# Binding an archaeal nicotinamide-nucleotide adenylyltransferase

A proline sits in a loop just past a helix on our target, the nicotinamide-nucleotide adenylyltransferase of a Thermoplasmata archaeon. A 73-residue minibinder covers this loop, an adjacent strand and parts of two helices. All structures and binding changes here come from computation, and none has been checked by measurement.

Target: MARGLYVGRFQPFHRGHLETIRAIRADEAREELIVGVGSAQDSFQWNNPFTAGERIEMIGRALDEARIGGCMLVPIIDIHRHAEWVAYLEGLLPVFDRIYTNNPLTRLLFEQSGYTVTDTPLVERDRLEGTRLRSRIAEGQDISGELPPAVVRYLDQLNAPARLALLRAERNAPPESDRP

Starting binder: MSLVEELAEFLKSFPGVRLIELRPPRSVHVALPDRIYVNYFQGKVRLLGFRAERDPYAREVRERAQRFVDENR

Predicted structure:
């Protein structure tokens, strides 16, 4: 049976993402799922604060904790040539025949290439929105209700509040020379 | 045999490596232990999966596979 493909940025990986994976795995118990970490080349920016390796670690720990198997974790770079992107993924990944997304452009590109595209659940969309979560982390707020416990612990290991606070401050500041 | 078919046979010679998919002439995918994968596509052999870059065996497989590709181009 061919695989599904679920692509997201996961900045960070949150409970809504985990529940989406759980639903996909439960609906097709023997179907393998490729979890594509999008924009894998971007890191240490306010909108993309975590490296692809860090995001893969978040997902892997969360799946282990949730006892969810059958997921292949793969970094996916942006090639910015939309017409070529689907063909690139077809070479990079084992065969897949179903895409999970609620991104309209992603849906369009894959449908035009003949794929079945399934919308992902809109689990607590406003509360779990990435920009809001990142702001709350930067402010040191309690986000344990929004993230899998394994992700919370990993973010603590990374000192994520300090990282995000710095990145947010740097996005609005002019370049500084000769500073400690 | 195409390069990718020869590469697949080379990869299967490593203990614990299982062929996932072979798509001549363009790509081959294999699984290693512990949710690690090796892919060949467009001249490059890549490590994929959870903690793949920290696994010494996976790094060895990727390095030897890349050398195989480079020597047989």
């Amino acid at each position: 049976m061919a695989r599904g493909l679920y692509v997201g940025r996961f900045q960070p990986f949150h409970r809504g993402h985990l529940e989406t994976i759980r639903a996909i795995r439960a609906d097709e118990a023997r179907e393998e799922l490729i979890v594509g970490v999008g924009s894998a080349q971007d890191s240490f920016q306010w909108n993309n604060p975590f490296t692809a390796g860090e995001r893969i670690e978040m997902i892997g720990r969360a799946l282990d904790e949730a006892r969810i198997g059958g997921c292949m974790l793969v970094p996916i770079i942006d090639i910015h040539r939309h017409a070529e992107w689907v063909a690139y993924l077809e070479g990079l990944l084992p065969v897949f025949d179903r895409i999970y997304t609620n991104n309209p452009l992603t849906r369009l590109l894959f449908e035009q290439s003949g794929y079945t595209v399934t919308d992902t659940p809109l689990v607590e969309r406003d509360r779990l929105e990435g920009t809001r979560l990142r702001s709350r982390i930067a402010e040191g707020q309690d986000i344990s209700g929004e993230l899998p416990p394994a992700v919370v612990r990993y973010l603590d290991q990374l000192n994520a509040p300090a990282r995000l606070a710095l990145l947010r401050a740097e996005r609005n500041a002019p370049p500084e020379s000769d500073r400690p | 045999m195409s390069l990718v078919e020869e590469l697949a046979e080379f990869l299967k010679s490593f203990p614990g490596v299982r062929l996932i998919e072979l798509r001549p002439p363009r790509s081959v995918h294999v699984a290693l232990p512990d949710r690690i994968y090796v892919n060949y596509f467009q001249g490059k052999v890549r490590l994929l999966g959870f903690r793949a870059e920290r696994d010494p065996y996976a790094r060895e497989v990727r390095e030897r596979a890349q050398r195989f590709v480079d020597e047989n181009r």

That proline is target P94. Residues belong to the binder unless marked as the target's. Each variant is built from, and compared with, the incumbent, meaning the best design so far.

## Along the target's helices and strand

The S27G, R35Q, G49A variant is expected to bind far more weakly than the starting design. Originally, S27 grazes target G91, R35 forms a salt bridge with target D64, and G49 pairs backbone to backbone with target L73. The variant has no reliable pose. Glutamine removes a charge and alanine could crowd the backbone pairing, but their effects cannot be separated.

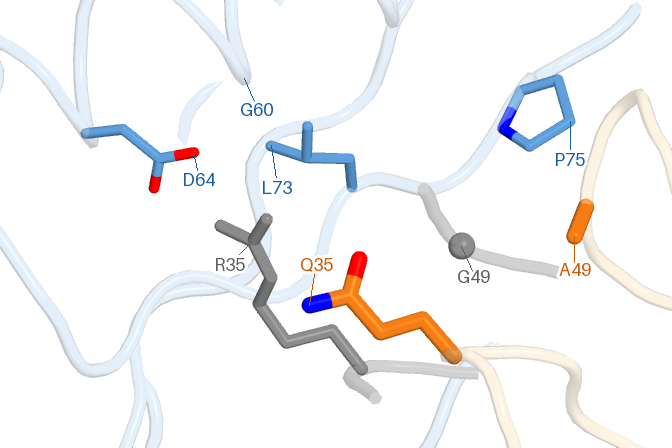
R35Q and G49A, with old side chains in gray, new ones in orange, and target G60, D64, L73 and P75 in blue. Here and below, any dashes link polar atoms that lie close in one sampled model; a bond that most other predictions lack is treated as absent in the text.

With S27G alone, predicted binding falls far below the incumbent's. The light touch on target G91 disappears, which hardly explains so large a loss. Serine may help shape this binder loop.

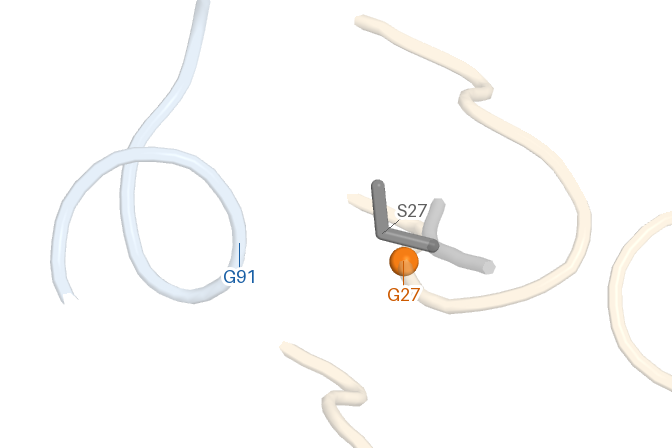
S27G beside target G91.

With N39Y and F41Y in place, modelled binding is much weaker. On the incumbent's second strand, N39 rests against target L92 and F41 against target Y88 and G91. No dependable pose remains, perhaps because the enlarged side chains cannot fit against this helix.

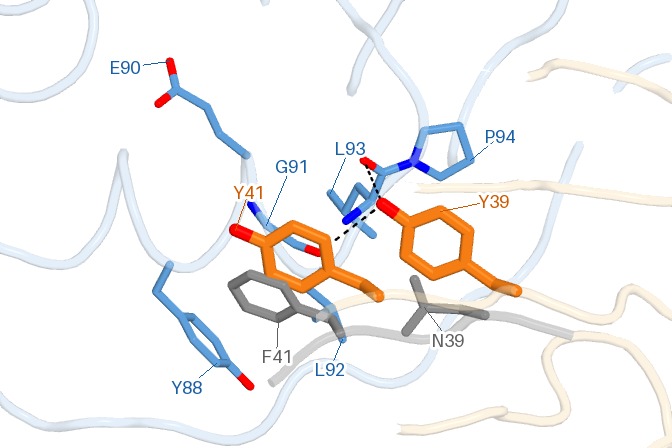
N39Y and F41Y near target Y88, G91 and L92.

## Around the target's proline loop

The E21M, Y37L, F50E variant is predicted to bind far worse. In the incumbent, E21 meets target P94 and V95, Y37 covers target M72, and F50 lies against target E57, G60 and L73. The variant cannot be placed with confidence. It gives up aromatic surface, and E50 might repel target E57.

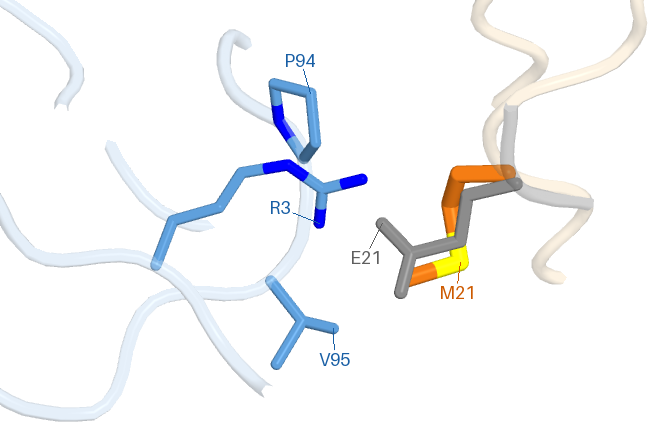
E21M laid onto the earlier design's pose, near target R3, P94 and V95.

Built from the incumbent, the L22T variant is predicted to be the stronger binder. Neither side chain at this loop position keeps contact with the target, but neighbouring E21 gains a salt bridge with target R3. The benefit may therefore be indirect, through loop shape. L22T is carried forward.

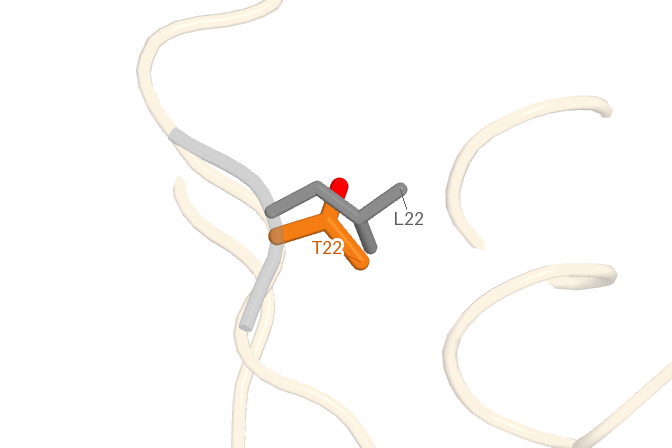
L22T, with no target residue near enough to draw.

With E21Q, S27P and R46Q, the binder's predicted hold loosens greatly. Neutral Q21 loses the salt bridge to target R3, although it pairs with the backbone of target V95. P27 presses on target G91, while Q46 in the third strand brushes target L92 but no longer target Y88. R23 and H29 also lose hydrogen bonds to the target's backbone, suggesting a wider rearrangement.

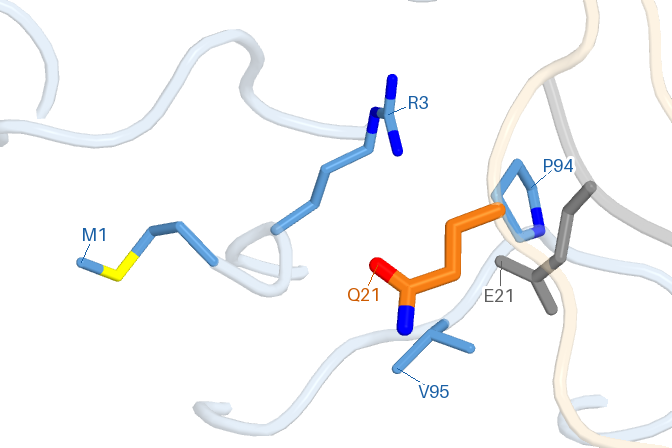
E21Q near target M1, R3, P94 and V95.

The H29L variant is predicted to show much weaker binding than the incumbent. From the first strand, H29 nestles against target L92, L93 and P94 and hydrogen-bonds to the backbone of the leucines. The variant lacks a reliable pose. Leucine's side chain cannot make those bonds, which this incumbent seems to need.

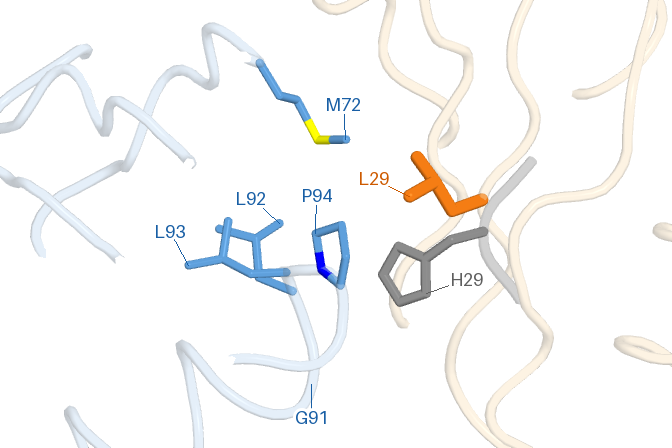
H29L among target M72, L92, L93 and P94.

In computed binding, the I20K, D55N variant greatly underperforms the incumbent. Of the original loop residues, I20 leans on target P94 and D55 has no lasting contact. No convincing complex emerges. Losing nonpolar contact with the proline may matter, though neither substitution is tested alone.

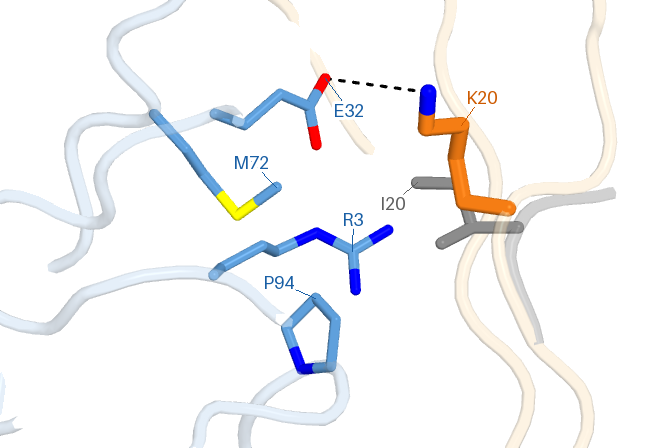
I20K near target R3, E32, M72 and P94.

With P24N and D55N in place, predicted binding is stronger than the incumbent's. N24 reaches target G91, where proline had no steady contact, while N55 still has no partner. R23 gains a salt bridge with target E90, and E21 gives up its bridge to target R3 while pairing backbone to backbone with target V95. Removing proline plausibly lets the loop resettle. Both substitutions are carried forward.

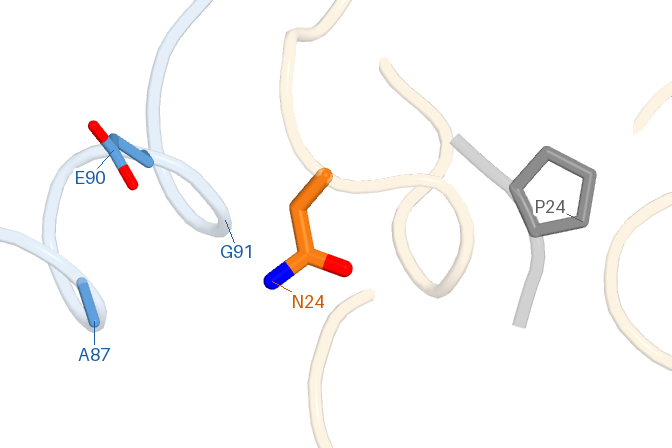
P24N near target A87, E90 and G91, with the old binder laid onto the new pose.

The R23K, H29N, N39R variant is expected to bind much worse. The incumbent's R23 bridges to target E90 and hydrogen-bonds to target Y115 and the backbone of target F96. H29 now rests on target M72, L93 and P94, and N39 bonds to the backbone of target G91 and L92. The variant's placement is uncertain. Lysine may not reproduce arginine's network, and R39 may be too long.

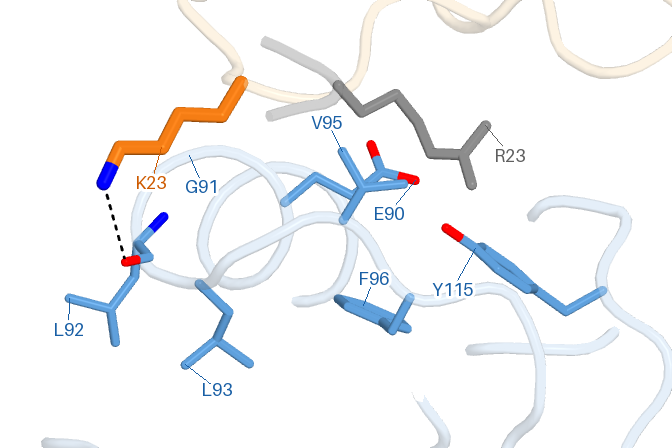
R23K near target E90, V95, F96 and Y115.

## The binder's sheet and flanking loops

The L48Y variant is predicted to be neither stronger nor weaker than the incumbent, and is not kept. On the third strand, L48 touches target V74. Tyrosine also reaches target M72 and P75 and bonds to the backbone of target L92. However, S27 and N39 lose hydrogen bonds and F50 leaves target L73, so gains and losses appear to cancel.

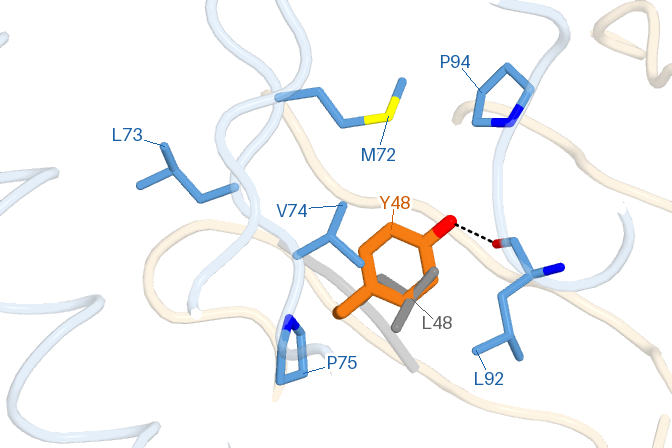
L48Y against target M72, V74, P75 and L92.

With E21L and R51P, the modelled hold on the target loosens. L21 preserves the backbone pairing and packing with target V95. In its loop, P51 loses arginine's salt bridge to target E57, though also its unfavourable proximity to target R61. Elsewhere, R23 loses its bridge to target E90. The missing charge pairs are a plausible cause.

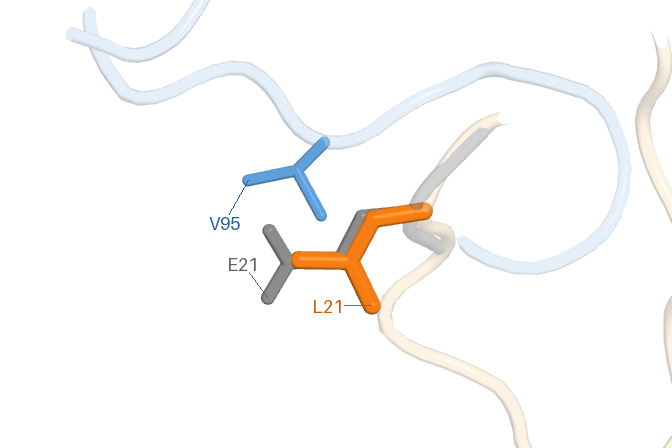
E21L beside target V95.

The I20K, R26E, H29L variant is predicted to bind more strongly than the incumbent. Position 20 leaves target P94 and puts a positive charge near target R3, while loop position 26 remains without a steady partner. L29 keeps histidine's contacts with target L93 and P94 but not target M72, and L48 gains target L92. These contacts do not clearly explain the gain. All three substitutions are carried forward.

Notice that H29L and I20K each appeared earlier in a large predicted loss. By now, H29 has already stopped bonding to the target's backbone, so leucine may sacrifice less. The accompanying substitutions could also matter.

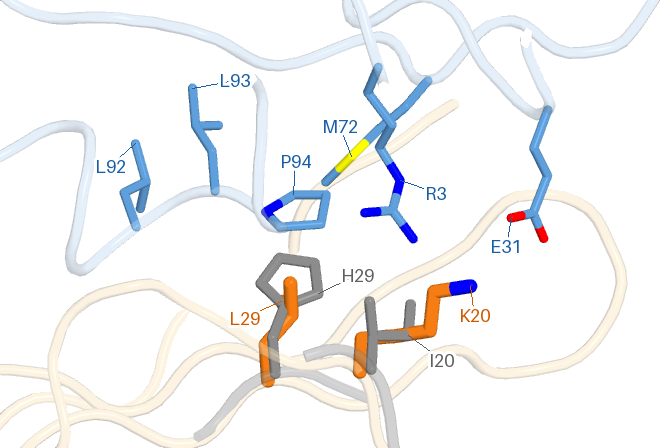
H29L and I20K near target R3, M72, L93 and P94.

The F41I, L48V variant's expected binding falls far short of the new incumbent's. F41 and L48 together cover target Y88, G91, V74 and L92, and no trustworthy pose survives their replacement. The smaller, beta-branched side chains may leave this nonpolar patch underfilled.

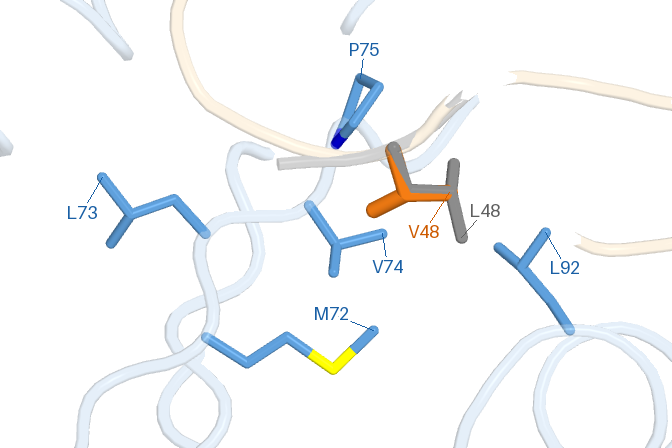
L48V laid onto the earlier design's pose, near target M72, V74 and L92.

With E21Q, R23L and R35N in place, computed binding is far weaker, and the complex is poorly defined. E21 bonds to target V95 through its backbone, as glutamine also could. Leucine, however, cannot supply R23's hydrogen bonds to target F96 and Y115, and asparagine cannot replace R35's salt bridge to target D64. The arginine losses are the likelier causes.

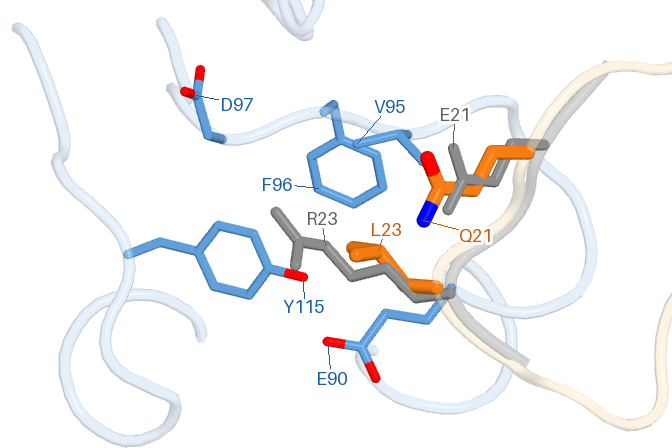
R23L and E21Q near target E90, V95, F96 and Y115.

The E21M, Y37K, L48R variant is expected to bind far worse. In the incumbent, E21 lies on target V95, Y37 covers target M72 and bonds to target E32, and L48 meets target V74 and L92. The variant finds no clear pose, possibly because it puts charges against nonpolar surface.

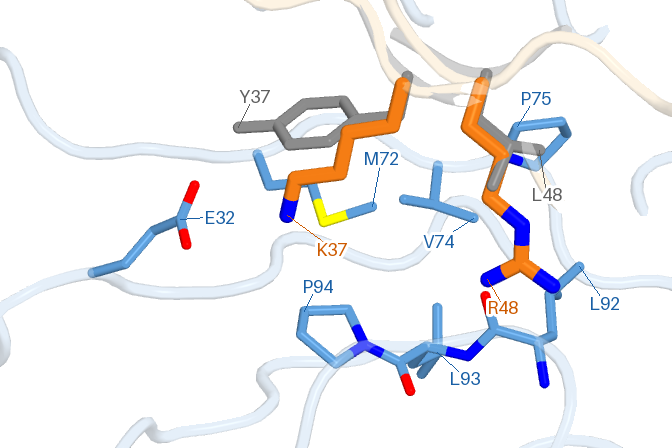
L48R and Y37K laid onto the earlier design's pose, near target E32, M72, V74 and L92.

## The whole interface

The best design overall carries I20K, L22T, P24N, R26E, H29L and D55N. It is predicted to bind far better than the start, with a confidently modelled interface.

Final binder: MSLVEELAEFLKSFPGVRLKETRNPESVLVALPDRIYVNYFQGKVRLLGFRAERNPYAREVRERAQRFVDENR

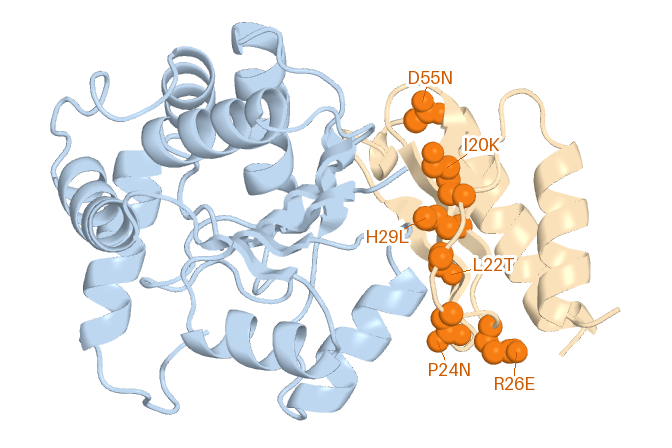
The final complex, with the target in pale blue, the binder in pale orange and side chains that differ from the start as orange spheres.

The predictions favor a nonpolar centre: leucine at binder position 48 over target V74 and L92, with aromatic residues at 37, 41 and 50. Tyrosine at 48 is tolerated without benefit. Leucine at 29 suits target L93 and P94 in the final context, though not in the earlier one where histidine bonds to the backbone.

Around this centre, they favor small polar S27 and N39 for the backbone at target G91 and L92, and backbone pairing from positions 21 and 49. They also favor arginines: R23 reaching target F96 and Y115, R35 facing target D64, and R51 and R54 facing target E57.

They argue against glycine at 27, bulk at 39, smaller or charged residues in the centre, and removal of those arginines. Most of these warnings rest on combined substitutions, so they are less certain for any single position.